The target is a bacterial cupin type-2 domain-containing protein.

Target sequence: MLPNWFVAREEKPEFWTEERCFITELMNTDASPETSLAVARVEAGVTTQLHRLEGICERYVVRKGEGIVEIDGVRQFLSVGDQAIIPPGAAQRIANTGSTDLEFYCVCTPRFVPESYVDLETGGVDA

Starting minibinder sequence: QSAVSREAERVMDQILEVVEQLREAERRVREEGDPEAAARAARLRVEHARLLARMHQLKPLLIEEEARAASSSSSQ

Predicted complex (target, then binder):
Amino acid sequence: MLPNWFVAREEKPEFWTEERCFITELMNTDASPETSLAVARVEAGVTTQLHRLEGICERYVVRKGEGIVEIDGVRQFLSVGDQAIIPPGAAQRIANTGSTDLEFYCVCTPRFVPESYVDLETGGVDA
Amino acid sequence: QSAVSREAERVMDQILEVVEQLREAERRVREEGDPEAAARAARLRVEHARLLARMHQLKPLLIEEEARAASSSSSQ
Repeated sequence: MLPNWFVAREEKPEFWTEERCFITELMNTDASPETSLAVARVEAGVTTQLHRLEGICERYVVRKGEGIVEIDGVRQFLSVGDQAIIPPGAAQRIANTGSTDLEFYCVCTPRFVPESYVDLETGGVDA
Repeated sequence: QSAVSREAERVMDQILEVVEQLREAERRVREEGDPEAAARAARLRVEHARLLARMHQLKPLLIEEEARAASSSSSQ
């Protein structure tokens, strides 16, 4: 049997999240519990929901556009090729400060699970 | 907080403000056909480009400052 070492990009669905961005999960399966990979797309002028991931370190790698990331209140400007390394439990958000889409890879170690996500903006906005 | 860091904070505030104003001006052009909003959007695009260019100038200085701070914490 051929192992699942190869993942094609084509036909991965994009979906909107309450984080105010679009996510494409490139690889996030039980077969790879140590890591997941997604692309986030944030529209011009949008700031993502302030949140934290419990138990997960998240690395952003900017692939298109530019933005301002905030990690535990510390802000930094990011452009193509730059990274932000967000420790487990740190408050995070990113603003698209360019005029086109901001896109970045999200590498989570261990893999992202929805249960890790804690909304820090307001309670009860889930509709 | 260093002078570079303070300027970077000010420039980031200015970028966020211009981006918000540009979104509103572009909305008025698109939804209302407002020629004054079109002129304002053109001016805001110029200001936006200048602010981004300034941020790119500041970026290596911020990186250098962060590296110095990391070295200082390891000098015990």

All structures and binding effects here are model predictions, and experiments might show something different.

## Round 1

The binder mutations S5A/R23V/L52S are predicted to tighten binding, and the variant becomes the current lead. On helix 2, S52 replaces leucine's packing against target E66 and F77 with a hydrogen bond to E66. On helix 1, V23 loses arginine's hydrogen bond to the target A44 backbone and only grazes G45, while position 5 makes no lasting contact either way. No single mutation can be credited.

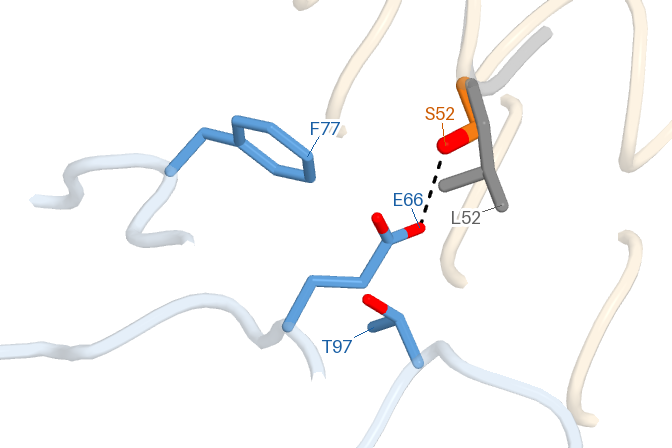
L52S is shown with the old side chain in gray, the new one in orange, and target E66, F77 and T97 in blue. These views use one predicted model apiece and draw its polar contacts as dashes; the text goes by what most predictions agree on, which may be fewer bonds.

## Round 2

With K59->R on helix 2, predicted affinity decreases, so lysine stays. Arginine keeps the salt bridge to target D82 but loses the hydrogen bond to S79. Lysine's compact charged tip may fit better between these two partners.

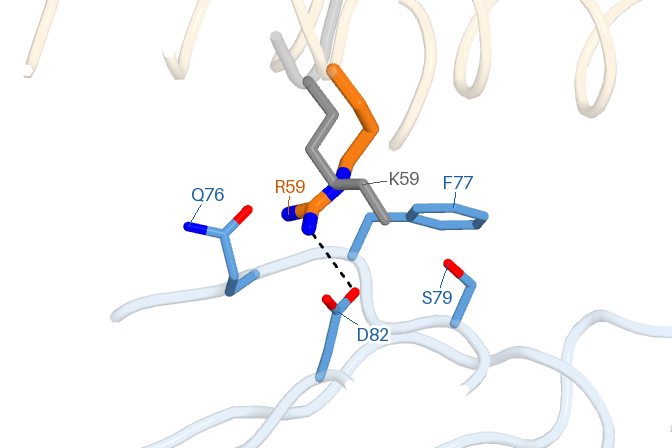
K59->R is shown with target Q76, F77, S79 and D82.

## Round 3

V23Q/M55F/H56F is predicted to be severely damaging and is discarded. In the current lead, binder M55 and H56 both rest against target F77, and H56 also hydrogen-bonds to target E66. Phenylalanine cannot form that bond, and adjacent bulky rings might crowd the site, but the variant cannot be placed reliably enough to tell.

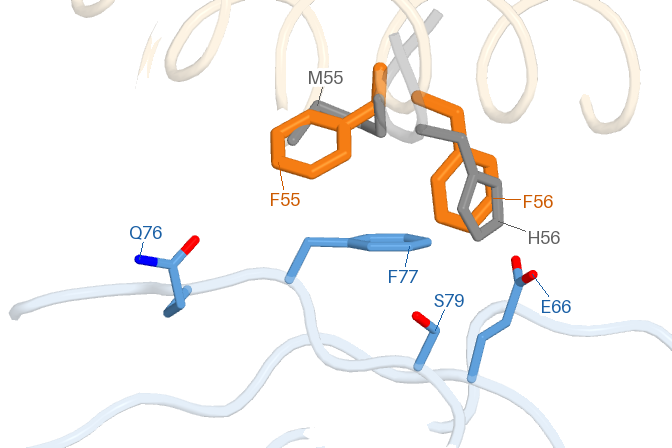
M55F/H56F appears beside target E66, Q76, F77 and S79.

## Round 4

The L16V/V23E/L62E variant is predicted to bind more weakly and is dropped. Binder L16 packs against target I68, whereas the shorter valine only brushes I68 and R75, and binder I15 loses its I68 contact too. Binder E23 lies against target G45, and position 62 has no stable partner. Thinner hydrophobic packing is a plausible cause, though it is not isolated.

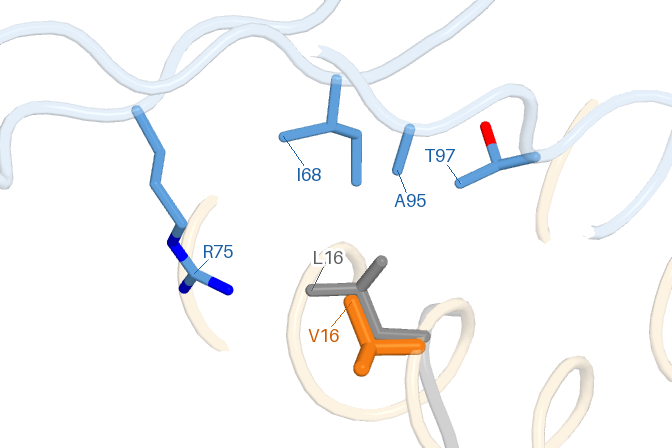
L16->V is drawn with target I68, R75, A95 and T97.

## Round 5

V19->H on helix 1 leaves predicted affinity about the same. Histidine keeps valine's contact with target T97 and also reaches G45, while binder H48 gains packing against T97. The added contacts bring no evident benefit, and valine stays.

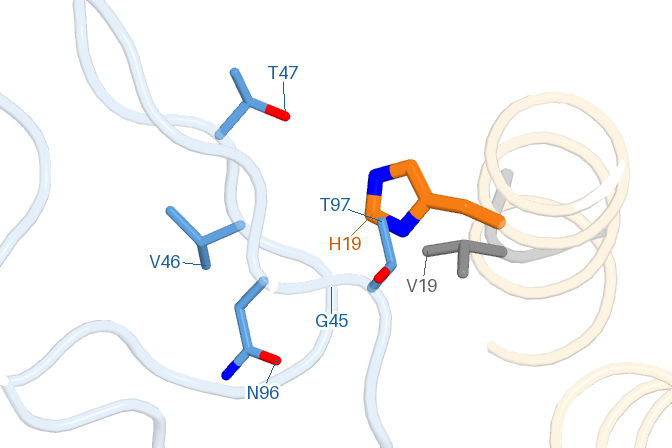
V19->H is shown with target G45, V46, T47, N96 and T97.

## Round 6

E9M/D13I/I15S on helix 1 is expected to hurt binding greatly and is rejected. The variant has no dependable modelled position on the target. Binder E9 and D13 otherwise form salt bridges with target R75, and binder I15 packs against target I68 and T97. Removing both charges along with a hydrophobic side chain probably leaves this helix poorly anchored.

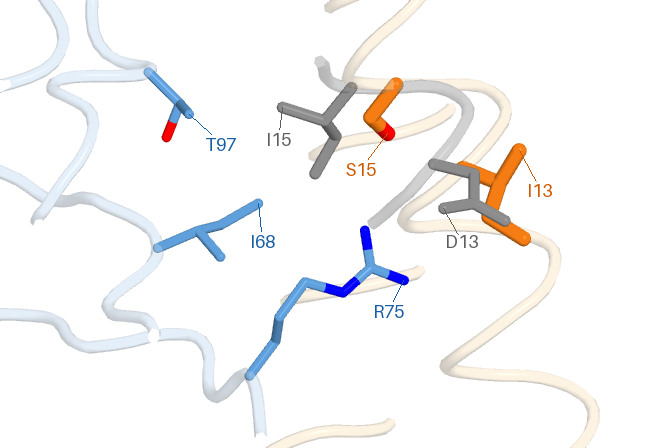
D13I/I15S is shown near target I68, R75 and T97, with the variant superimposed on the earlier design's pose.

## Round 7

The reversion S52->L is predicted to be tolerated, with no clear gain, so serine stays. Leucine trades the hydrogen bond to target E66 for packing against E66 and F77. Elsewhere, binder H48 gains contact with target G98, and binder I15 loses target I68. The tie suggests that serine alone does not explain the gain in round 1.

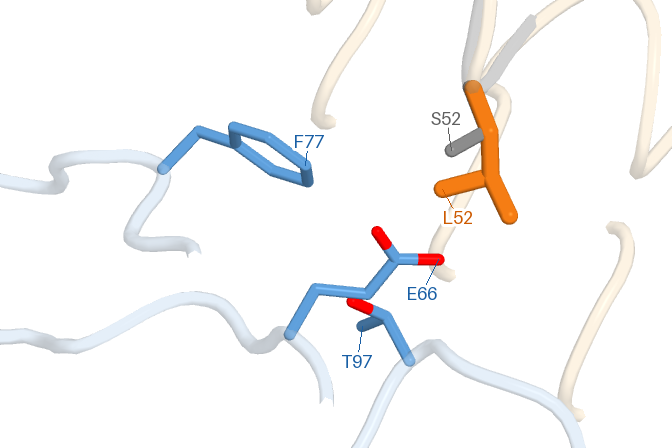
S52->L appears with target E66, F77 and T97.

## Round 8

I15->L is predicted to stabilize the complex and joins the current lead. Leucine keeps the contact with target T97 but gives up I68, while binder H48 gains packing against target G98. Leucine generally suits helices better than the beta-branched isoleucine, which may matter here, since the contacts offer no clear explanation.

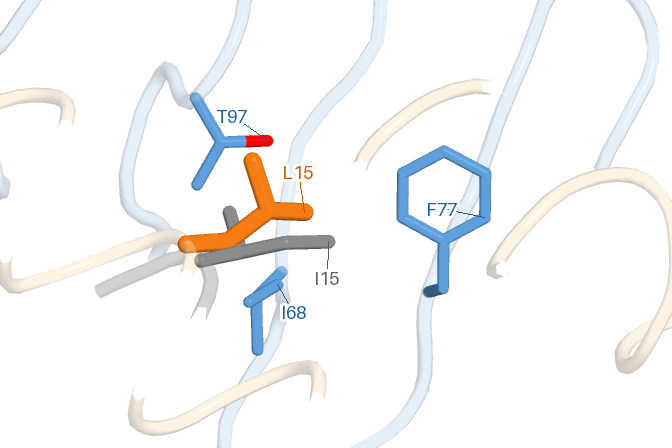
I15->L is drawn beside target I68, F77 and T97.

## Round 9

L62->R on helix 2 is expected neither to help nor to hurt, and is not kept. Leucine grazes target Q76, and arginine only skims R75 and Q76, suggesting a position at the rim of the interface.

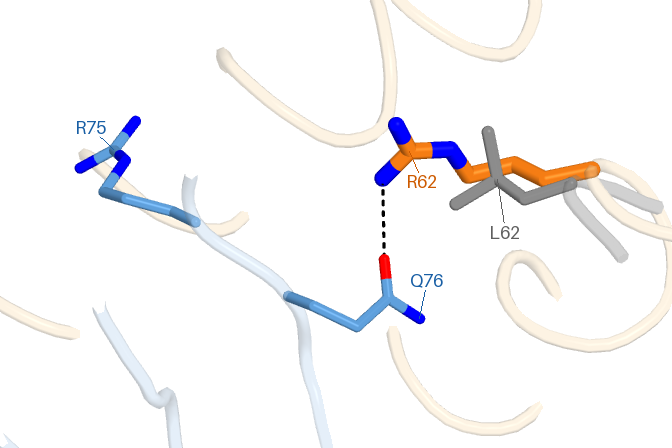
L62->R is shown with target R75 and Q76.

## Round 10

With L62->E, predicted affinity is essentially unchanged, and leucine stays. Glutamate touches target Q76 just as lightly, while binder S52 loses its hydrogen bond to target E66. Tolerance of either charge implies that position 62 contributes little.

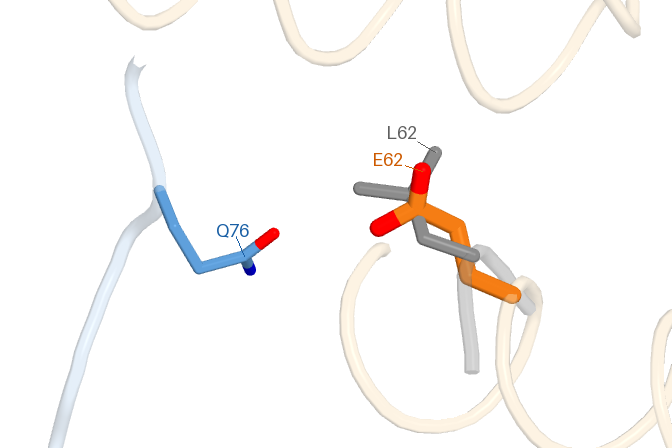
L62->E appears next to target Q76.

## Round 11

E9D/D13L/K59Q is predicted to destabilize the complex sharply and is discarded. Both salt bridges to target R75 disappear: binder D9, still acidic but shorter, apparently cannot reach, and L13 offers only packing. Binder Q59 contacts target F77 and hydrogen-bonds to D82, but lacks lysine's salt bridge and its bond to target S79. The combined loss of charge pairing on both helices is the likely cause.

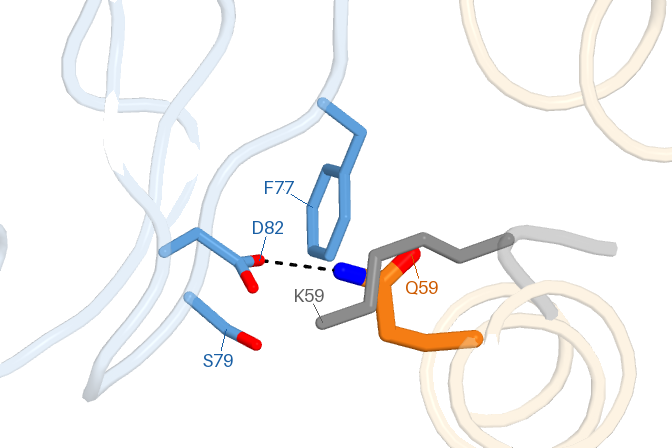
K59->Q is drawn with target F77, S79 and D82.

## Round 12

H48->R on helix 2 increases predicted affinity and is carried forward. Histidine hydrogen-bonds to the target T97 backbone and lies against G98, whereas arginine gives up that bond and extends along G98 and S99. Its longer reach may suit this loop. Elsewhere, binder V23 settles against target G45, and binder E9 loses a backbone hydrogen bond with target R75 but keeps its salt bridge.

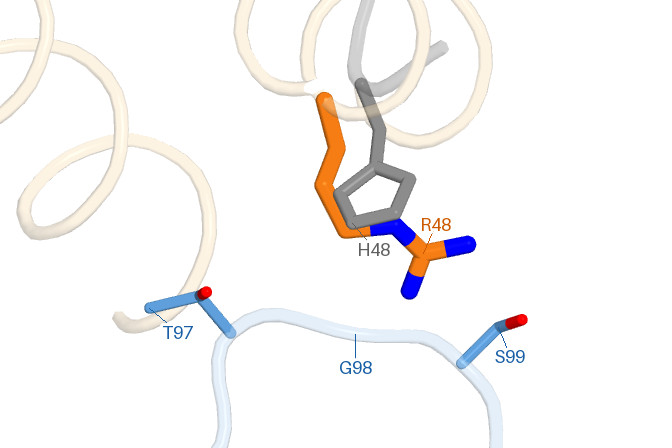
H48->R is shown with target T97, G98 and S99.

## Round 13

M12I/D13I/L15F is expected to hurt binding and is dropped. Binder I12 keeps methionine's contacts with target I68, R75 and Q76 but loses F77, while binder F15 adds I68 and F77 to its T97 contact. Neither binder position 13 nor E9 now forms a salt bridge with target R75, a loss that the added aromatic packing seems unable to offset.

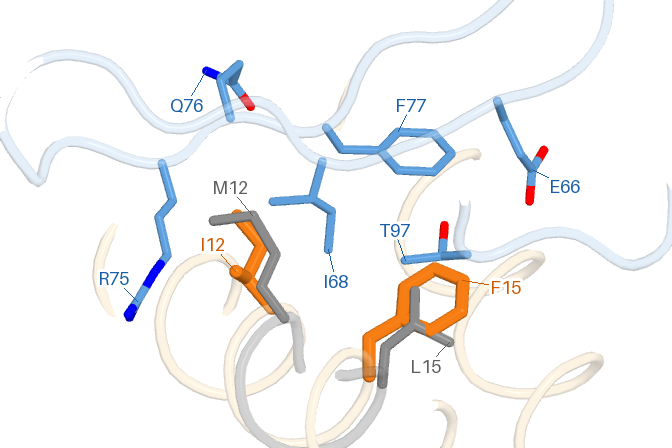
M12I/L15F appears among target E66, I68, R75, Q76, F77 and T97.

## Round 14

M55->Y is predicted to be neutral, so methionine stays. Tyrosine preserves the packing against target F77 and adds a hydrogen bond to Q76, which may merely replace bonds to water. An aromatic ring thus appears acceptable here, pointing suspicion in round 3 toward the other mutations or their combination.

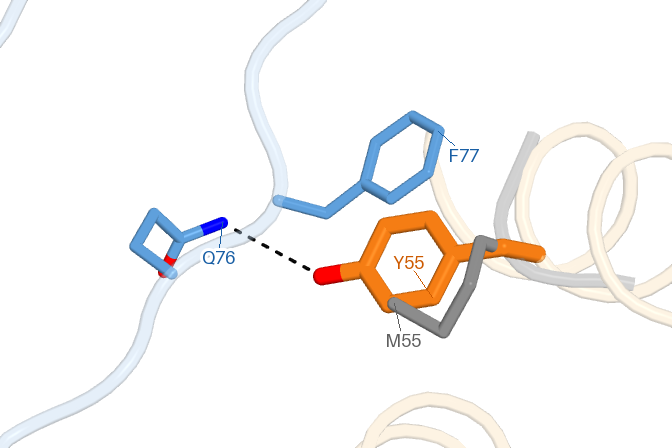
M55->Y is drawn beside target Q76 and F77.

## Round 15

Predicted affinity decreases with L15H/L16Q/R48N, and the current lead stands. Binder H15 and N48 each gain a hydrogen bond to the target T97 backbone, and binder Q16 gains one to target R75, but arginine's packing along target G98 and S99 is lost. The new bonds may not repay that loss and the cost of burying polar groups in place of leucines.

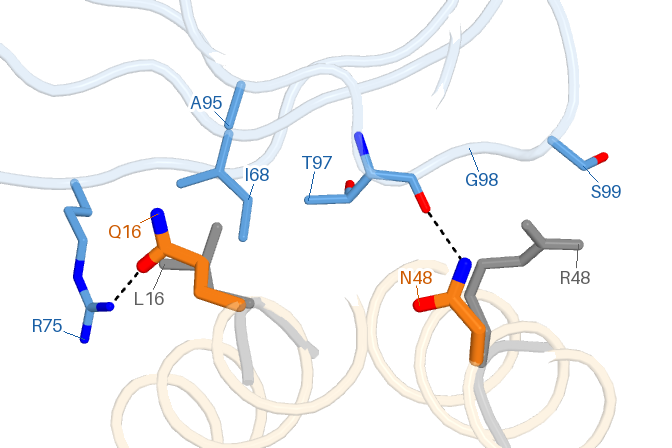
L16Q/R48N is shown with target I68, R75, A95, T97, G98 and S99.

## Round 16

The E9->Q variant is predicted to bind about as tightly as the current lead and is not adopted. The salt bridge to target R75 fades to a light touch, while binder L15 and L16 gain packing against target I68 and R75, respectively. Binder D13 remains, so one acidic partner may be enough.

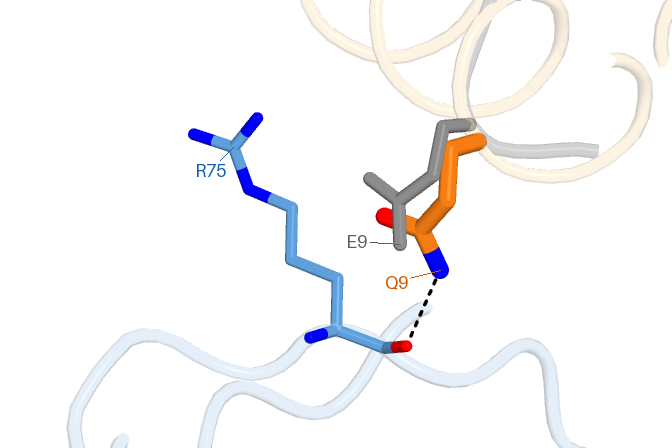
E9->Q appears beside target R75.

## Round 17

E9Q/R48H/S52L is predicted to be damaging and is rejected. Binder Q9 loses the salt bridge to target R75, and binder L52 packs against target E66 instead of hydrogen-bonding to it. Binder H48 regains the target T97 backbone but loses S99. Since E9->Q and S52->L are each tolerated alone, losing R48 is the likeliest cause, although the effects could be cumulative.

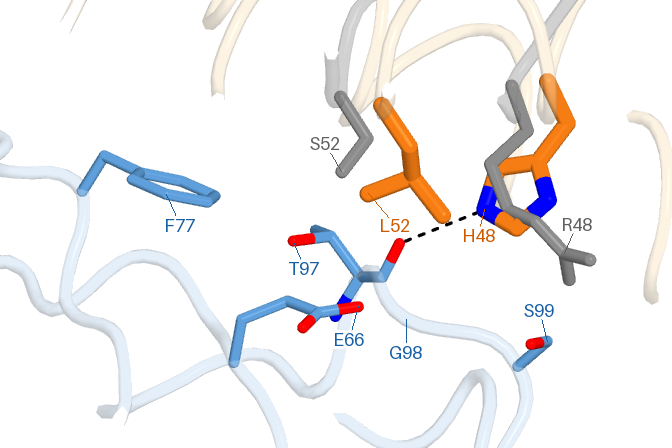
R48H/S52L is drawn with target E66, F77, T97, G98 and S99.

## The final design and what the target favors

The best design is the lead from round 12, which carries S5A/I15L/R23V/H48R/L52S. It is predicted to bind much more tightly than the starting binder, with a confidently modelled interface.

Final sequence: QSAVAREAERVMDQLLEVVEQLVEAERRVREEGDPEAAARAARLRVERARLSARMHQLKPLLIEEEARAASSSSSQ

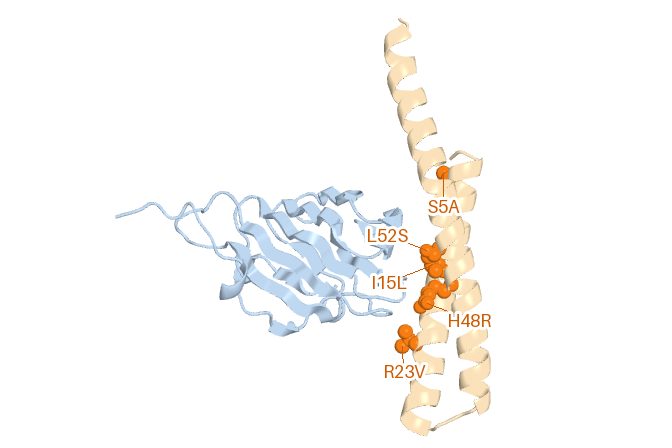
The final complex is shown with the target in pale blue, the binder in pale orange, and side chains that differ from the start as orange spheres.

The predictions favor hydrophobic packing flanked by charge pairs. Binder M12, L15, L16 and M55 cover target I68, F77 and T97, while binder V19 and V23 meet target G45. Single mutations support leucine over isoleucine at binder position 15, arginine over histidine at 48 along target G98 and S99, and lysine over arginine at 59 between target S79 and D82. Target R75 appears to want an acidic partner, with binder E9 replaceable by glutamine while D13 remains. Binder H56 links target E66 and F77, though its contribution is never isolated.

Binder positions 19, 52, 55 and 62 tolerate the single substitutions tried. Combined mutations argue, less specifically, against removing both acids near target R75, shrinking the side chains at binder positions 15 and 16 or making them polar, and placing phenylalanine at both 55 and 56. An extra contact or hydrogen bond does not by itself ensure higher predicted affinity.